Nanobody design against a Parcubacteria YopX domain protein

The target was a YopX domain-containing protein from the Parcubacteria group, and the sequence used may represent just one of its domains. The binder was a 125-residue nanobody (VHH), numbered sequentially rather than by an antibody scheme.

Target sequence: MSSMIYEDQEKNRTFILVWDGINFTGKPIDLLVEANGQRNLVGKINSKEELEQGREFDYQGQKIFVQHKKVFLFIKELFLSVDGTKISGRSL

Starting nanobody: QVQLVESGGGVVQTGDSLMLSCTVSGHISDNMIMGWFRQTPRKQREFVAAIFRSSGTTIYGNSVKGRFTVSRDNAKNMVYLRMNSLKPEDTAVYFCAVIVYIPFPWGLILANQYWGQGTQVTVSS

In silico complex, binder last:
């Protein structure tokens, strides 16, 4: 399993995108949130097209936007924002 | 972190050859694509050439294919750009770049990117 971590320090929580790093079968990507020792599923991204167009999730009245944004050639960024404010990701 | 230092830029004449070098230092990983971009007078950064550190696989932009050659020396952590048959249109600031990636079901995911300061190449008519 591979993941990208997005620390939202303002609200003391961490968003986590989780996927199977060696599986090219198009399995869903899980968006999780971890706060106060609890980990909850925010939603799933079920296809390449969904991720490329961008997916918006509602979480506790906030808009969480996730998109696979092109950087160059075939390299893309897993972009995440909360109510329009980008949170920088890092891999573990 | 990764540091990049370019060298070899300058002023040359149409038809000349020039070689750019880039020293890559710091945390070096197998999941790196090393390469060259340039910023043209239109201010849009253009992909020039890249090489996978591990496999040696190369990729070229259409405007330079057949004229430019990218190569690397992993023992010295160097990446090179040999530019032949230079034209005034090749005038630009050339940036060395390193892309660290993670395998992903639908391609490669950017983990980090690093950029050099750029070196000026000017091709006179």
């Amino acid at each position: 399993m591979s993941s990208m971590i997005y620390e939202d320090q303002e609200k003391n929580r961490t968003f986590i995108l989780v996927w199977d790093g060696i599986n090219f079968t198009g399995k869903p990507i899980d968006l999780l949130v971890e706060a106060n020792g609890q980990r909850n599923l925010v939603g799933k991204i079920n296809s390449k097209e969904e991720l490329e167009q961008g997916r918006e999730f509602d979480y506790q009245g906030q808009k969480i936007f996730v998109q696979h944004k092109k950087v160059f050639l075939f390299i893309k960024e897993l972009f995440l924002s909360v109510d329009g404010t980008k949170i920088s990701g890092r891999s573990l | 972190q990764v540091q990049l230092v370019e060298s070899g830029g300058g002023v040359v004449q149409t038809g000349d050859s020039l070689m750019l070098s880039c020293t890559v230092s710091g945390h070096i990983s197998d999941n790196m694509i090393m390469g060259w971009f340039r910023q043209t007078p239109r201010k849009q950064r253009e992909f020039v050439a890249a090489i996978f550190r591990s496999s040696g696989t190369t990729i070229y932009g259409n405007s330079v294919k057949g004229r430019f050659t990218v190569s690397r020396d992993n023992a010295k952590n160097m990446v090179y750009l040999r530019m032949n048959s230079l034209k005034p249109e090749d005038t630009a600031v050339y940036f060395c770049a390193v892309i660290v990636y993670i395998p992903f079901p639908w391609g490669l995911i950017l983990a980090n990117q690093y950029w050099g300061q750029g070196t000026q190449v000017t091709v006179s008519s």

The site on the target combined strand residues (including Met4, Trp19, Ile29, His68, Phe72 and Ile75 to Leu78), loop residues (including Phe24, Ser47, Leu73, Phe74 and Ser91) and the helical Lys48 and Leu51. All structures were computer models, and every effect on binding was predicted from them rather than measured.

Each candidate was made from the working design, the best one so far, and compared with it. Substitutions are always in the nanobody. The starting sequence could not be placed reliably on the target.

1. P103S replaced a CDR3 proline that had no defined contacts. The substitution was predicted to be tolerated, and the working design stayed as it was. Ser103 only grazed the target's Trp19, apparently too little to matter.

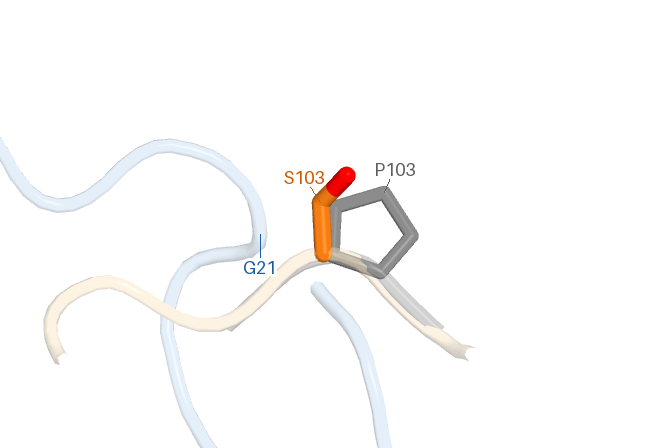
P103S near target Gly21, with the old side chain in gray, the new one in orange and target residues in blue. Each close-up shows one of several predicted models, with close polar atoms joined by dashes; the text goes by what most predictions agree on, which may be fewer bonds.

2. I99M exchanged a branched CDR3 side chain, also without known partners, for a longer, flexible one. The candidate scored about level with the working design and was not kept. Met99 lay against the target's Phe72, but this hydrophobic contact brought no predicted gain.

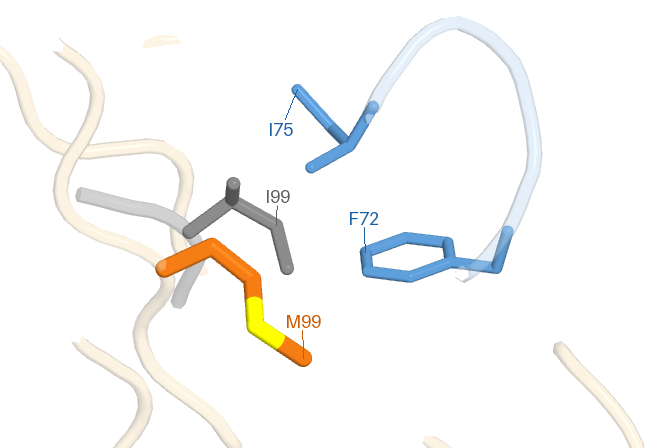
I99M with target Phe72 and Ile75.

3. P105Y and W106V altered neighboring CDR3 residues, neither yet placed on the target. Together they were predicted to be damaging. The binding mode remained unresolved, so no contacts explained the loss.

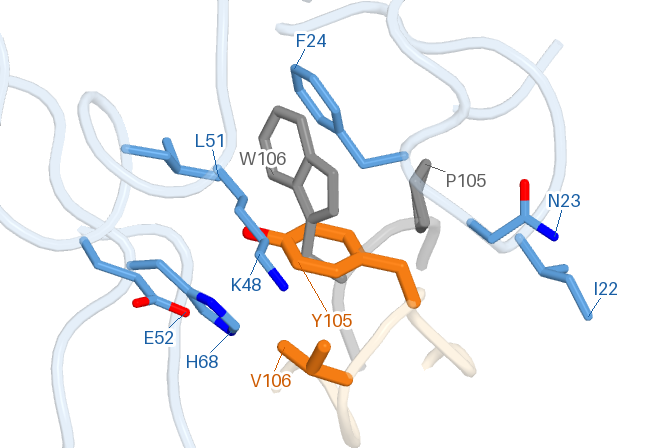
P105Y and W106V with target residues including Phe24, Lys48, Leu51 and His68.

4. P105G and L108F traded a rigid proline for glycine and a leucine for an aromatic ring, at CDR3 positions with no established contacts. The pair made no appreciable predicted difference and was set aside. The models still did not settle on a placement.

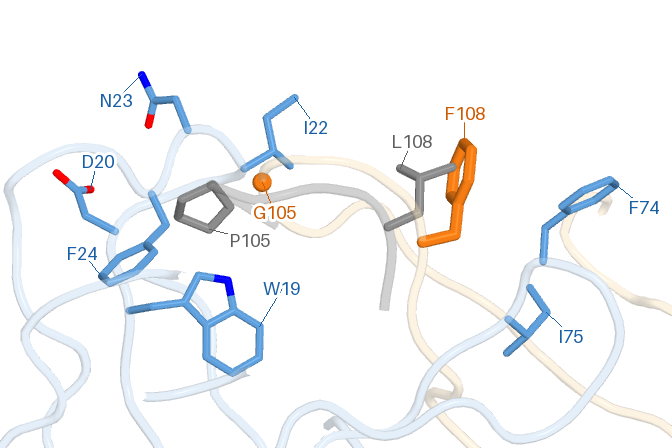
P105G and L108F with target residues including Trp19, Phe24, Phe74 and Ile75.

5. P105G was next combined with Q113F, near the end of CDR3, where the glutamine likewise had no known partner. This pair was predicted to be tolerated but was not adopted. Neither new residue found a dependable position on the target.

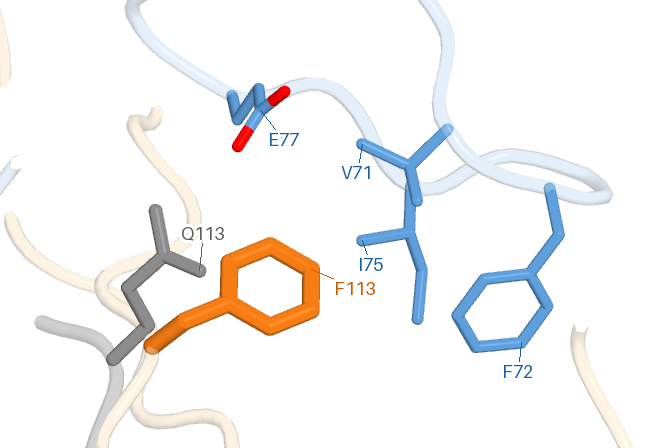
Q113F with target Val71, Phe72, Ile75 and Glu77, the old binder overlaid on the new pose.

6. L110E put a negative charge in place of a CDR3 leucine whose contacts were undefined. The candidate scored below the working design. Its placement was uncertain too, so a preference for nonpolar chemistry here was only a tentative inference.

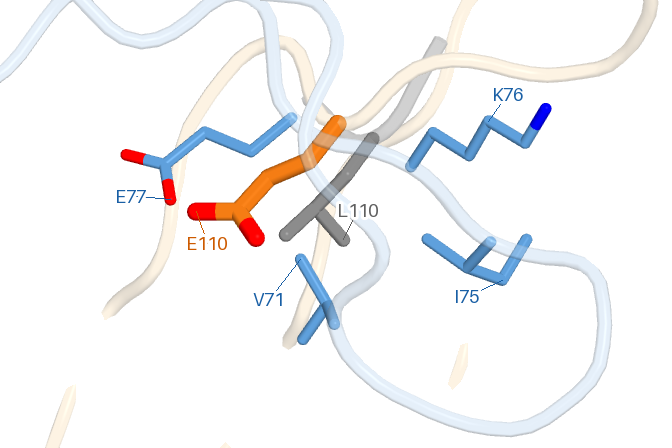
L110E with target Val71, Ile75, Lys76 and Glu77.

7. P103K and L110F introduced a lysine and an aromatic ring into the still unplaced CDR3. The result was a predicted gain, and this candidate became the working design. Phe110 rested against the target's Ile75 and Glu77 and formed a main-chain hydrogen bond with the backbone of Lys76, while Lys103 just brushed Trp19. The ring may have helped hold CDR3 alongside that target strand, although neither substitution was tested alone.

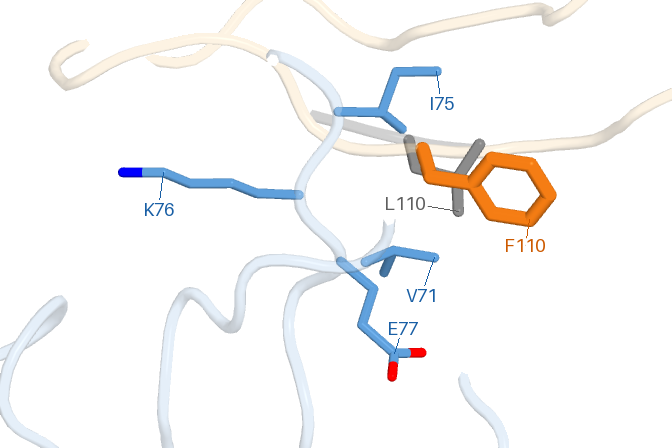
L110F with target Val71, Ile75, Lys76 and Glu77.

8. F110W enlarged the ring that lay on target Ile75 and Glu77, at the residue bonded to the Lys76 backbone. A large predicted loss followed. The nanobody no longer had a well-defined position, suggesting that the indole was too bulky or the wrong shape to sit beside the strand.

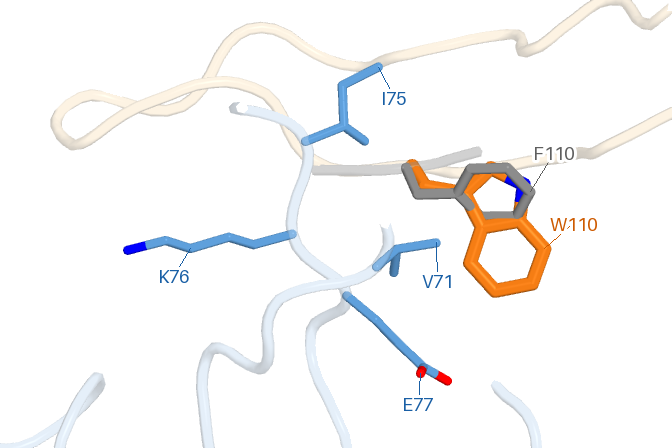
F110W with target Val71, Ile75, Lys76 and Glu77.

9. G107H added a side chain to a CDR3 glycine that lightly touched the target's His68. It was predicted to be severely damaging, and the binding mode became uncertain. The loop may have needed either the lack of bulk or the unusual backbone angles that glycine allows.

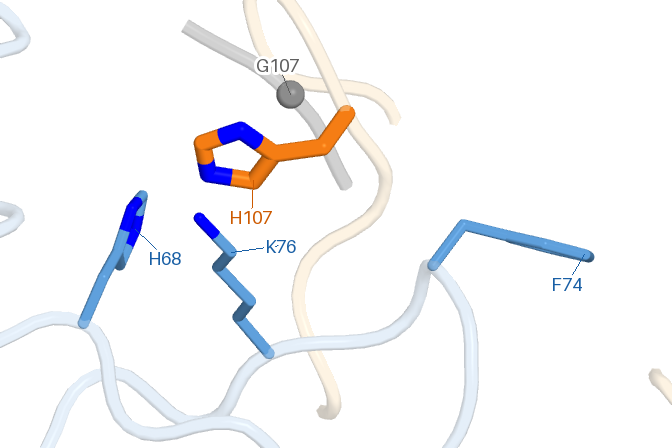
G107H with target His68, Phe74 and Lys76.

10. I109A shortened a CDR3 side chain that contacted the target's Trp19 and Leu78. The candidate scored far above the working design and replaced it. Ala109 sat against Glu77 and Leu78, and the nanobody's Ile102 moved from target Ser91 onto Met4 and Trp19. Framework Phe47 also took over from the nanobody's Phe52 against target Phe74. Isoleucine had probably been crowding the interface, and a methyl group allowed a better fit across it.

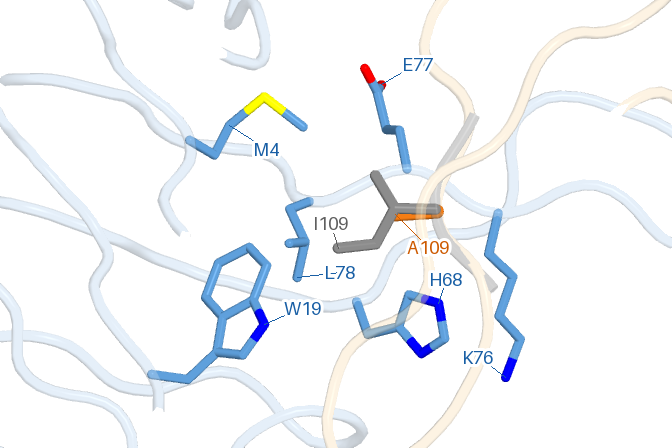
I109A with target residues including Met4, Trp19, Glu77 and Leu78.

11. F104L and W106F reduced two CDR3 aromatics. Phe104 had nestled among the target's Trp19, Ile29, Leu51, His68 and Leu78, while Trp106 covered Ile29, Ile45 to Lys48, and Leu51. The candidate scored far below the working design. No reliable placement survived, plausibly because hydrophobic packing was lost, but the effects of the two substitutions could not be separated.

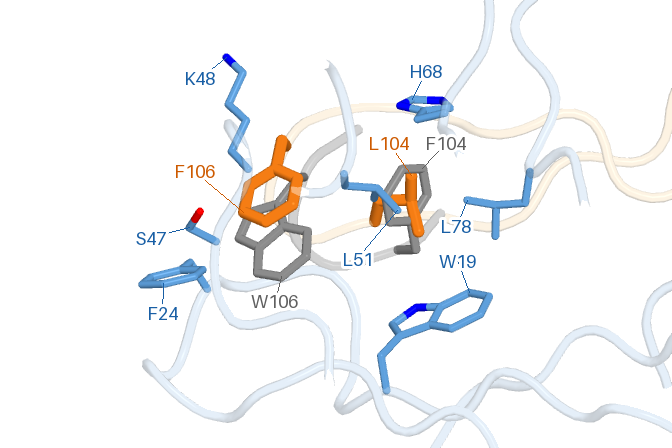
F104L and W106F with target residues including Trp19, Ser47, Lys48, Leu51 and Leu78.

12. I59V trimmed a CDR2 residue lying on target Phe74, and L108P changed a CDR3 residue whose backbone hydrogen-bonded to target His68. The pair gave a large predicted loss. Val59 still reached Phe74, but Pro108 lost the hydrogen bond and only skimmed His68 and Lys76. The nanobody's Phe52 replaced Phe47 at Phe74, while Ile99 picked up target Phe72 and Ile102 regained Ser91. Proline, which lacks an amide hydrogen and restricts the backbone, was the likelier cause, though it was not tested separately.

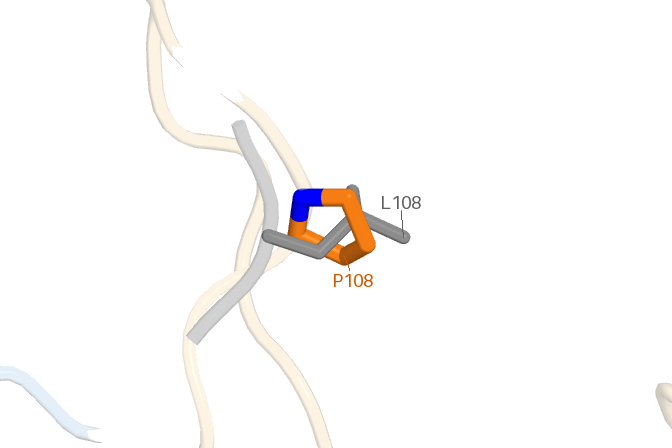
L108P, with no target residue near enough to be drawn.

13. I102K placed a charge on the CDR3 residue touching target Met4 and Trp19, and W106M removed the ring spanning Ile29, Ile45 to Lys48, and Leu51. This combination was predicted to be highly damaging. The models gave no consistent interface. Either a lysine on a nonpolar patch or the missing ring could have been responsible.

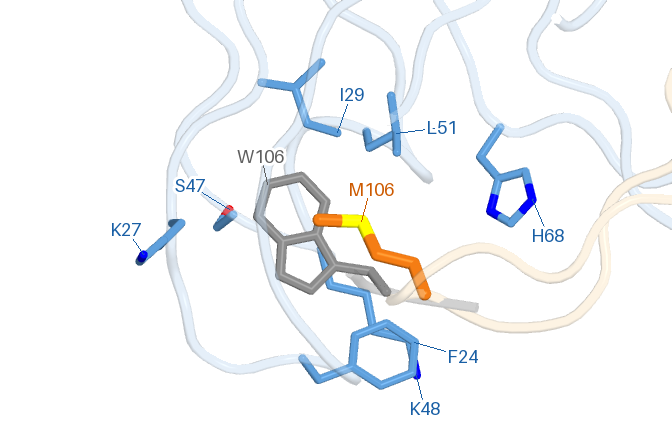
W106M with target residues including Ile29, Ser47, Lys48 and Leu51.

14. F104Y added a hydroxyl to the ring surrounded by target Trp19, Ile29, Leu51, His68 and Leu78. The candidate fell far below the working design in predicted binding. Tyr104 gained a hydrogen bond to His68 but lost Leu51, and the bond from the nanobody's Leu108 backbone to His68 disappeared. Further away, Ile33 replaced Ile99 on target Ile75, Phe47 shifted to Phe72, and Phe52 took its place on Phe74. The hydroxyl seemed to fit poorly in this mostly nonpolar pocket, and its new bond evidently did not pay for the rearrangement.

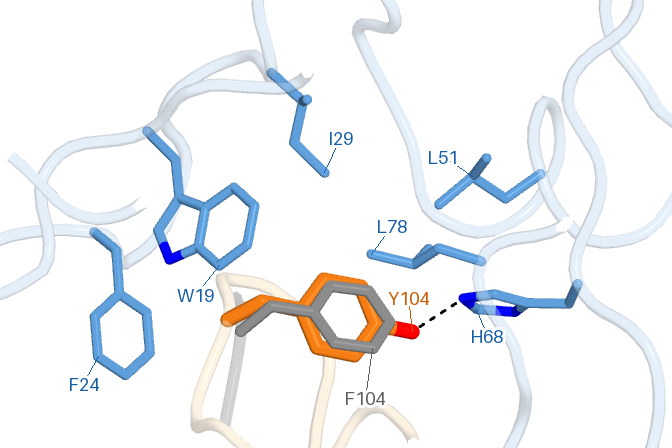
F104Y with target Trp19, Phe24, Ile29, Leu51, His68 and Leu78.

15. W106T put a small polar residue in place of the ring covering target Ile29 through to the Lys48 and Leu51 helix, and A109M lengthened the side chain next to Glu77 and Leu78. The predicted loss was large, and the complex became poorly defined. Threonine may have covered too little surface, and methionine may have restored the crowding suspected with isoleucine.

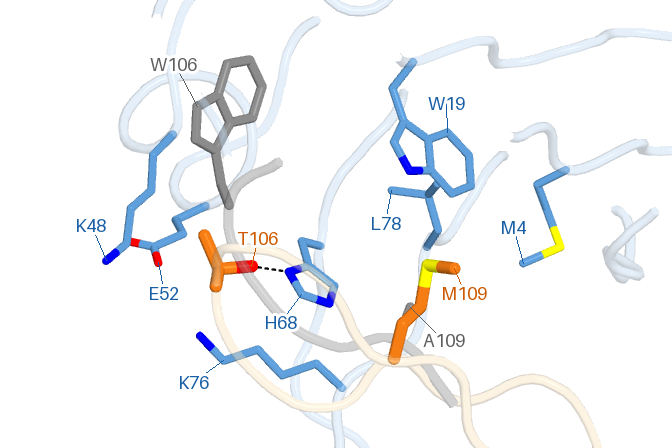
W106T and A109M with target residues including Trp19, Lys48, His68 and Leu78.

16. W106M on its own replaced the tryptophan lying across target Ile29, Ile45 to Lys48, and Leu51. It scored far below the working design and left no dependable binding mode. A flexible hydrophobic chain apparently could not stand in for a flat ring. This substitution was therefore enough to account for the loss in candidate 13, leaving the effect of I102K unknown.

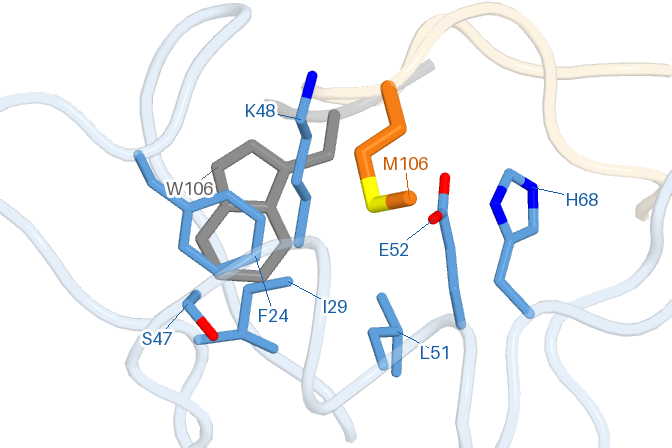
W106M with target residues including Phe24, Ile29, Ser47, Lys48 and Leu51.

17. P105I replaced the proline set against target Trp19, Phe24 and Ile29, and L108F enlarged the residue whose backbone bonded to His68. The pair was predicted to be strongly damaging, and the nanobody lost its defined placement. Proline may have shaped the loop between its flanking aromatics, though either substitution could have been at fault. Changes at both positions had been tolerated in candidate 4, when there was no settled interface to disrupt.

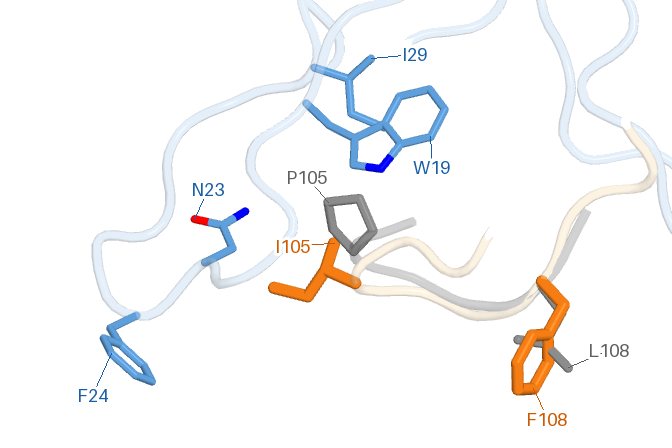
P105I and L108F with target Trp19, Asn23, Phe24 and Ile29.

18. W106Y substituted a phenol for the indole on target Ile29, Ile45 to Lys48, and Leu51, while A111L extended a CDR3 alanine that had no persistent contact. The pair was predicted to be advantageous and was carried forward. Tyr106 covered less surface but kept Ile29, Ser47 and Lys48, and it hydrogen-bonded to the Ser47 backbone. Leu111 reached the target's Met4 and Ser91, and the nanobody's Ile99 gained Phe72. The polar bond, the added packing or both could have produced the gain.

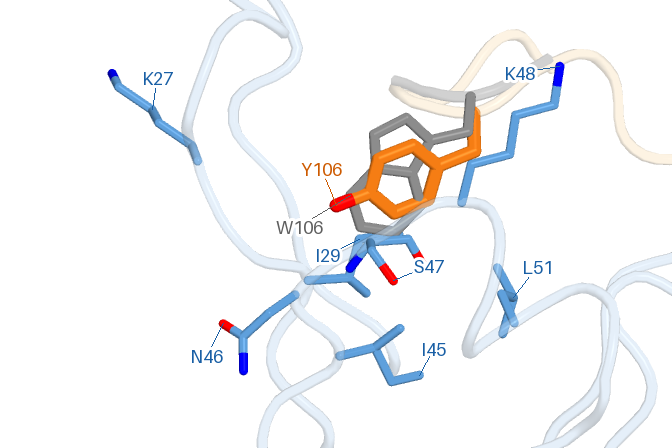
W106Y with target residues including Ile29, Ser47, Lys48 and Leu51.

Candidate 18 was the best design overall and scored far above the start, with a confidently modelled interface. It carried P103K, W106Y, I109A, L110F and A111L, all in CDR3.

Final nanobody: QVQLVESGGGVVQTGDSLMLSCTVSGHISDNMIMGWFRQTPRKQREFVAAIFRSSGTTIYGNSVKGRFTVSRDNAKNMVYLRMNSLKPEDTAVYFCAVIVYIKFPYGLAFLNQYWGQGTQVTVSS

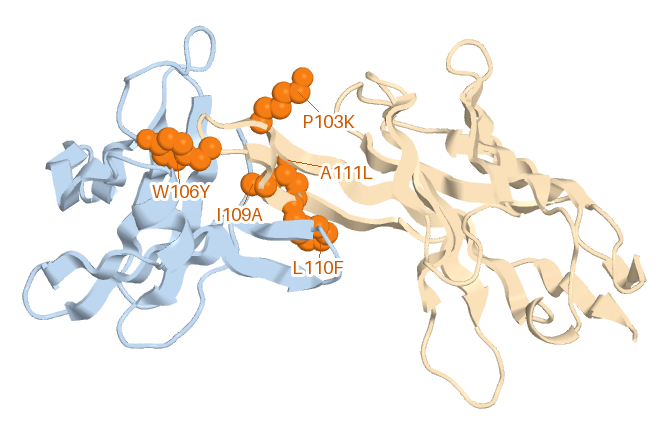
The final complex, with the target in pale blue, the nanobody in pale orange and side chains that differ from the start as orange spheres.

Overall, the predictions favored a closely fitted, largely hydrophobic CDR3. Its core was Phe104, in the target pocket formed by Trp19, Ile29, Leu51, His68 and Leu78, with Pro105 against Trp19, Phe24 and Ile29. Position 106 did best with a ring bearing a polar group, tryptophan or tyrosine, beside target Ser47 and Lys48. Small residues were favored at 107 (glycine) and 109 (alanine), along with a backbone at 108 able to bond to His68. Phenylalanine suited position 110, along the target's Ile75 to Glu77 strand.

Around this core, the nanobody's Ile102 met target Trp19, Lys103 met Phe24, and Leu111 met Met4 and Ser91. Its Ile33, Phe37, Phe47, Ile59 and Ile99 covered the hydrophobic target stretch from Phe72 to Ile75, although their individual importance was not established.

The predictions argued against a hydroxyl at 104, methionine at 106, histidine at 107, isoleucine at 109, and glutamate or tryptophan at 110. On the weaker evidence of paired substitutions, they also disfavored leucine at 104, isoleucine at 105, small side chains at 106, proline at 108 and methionine at 109.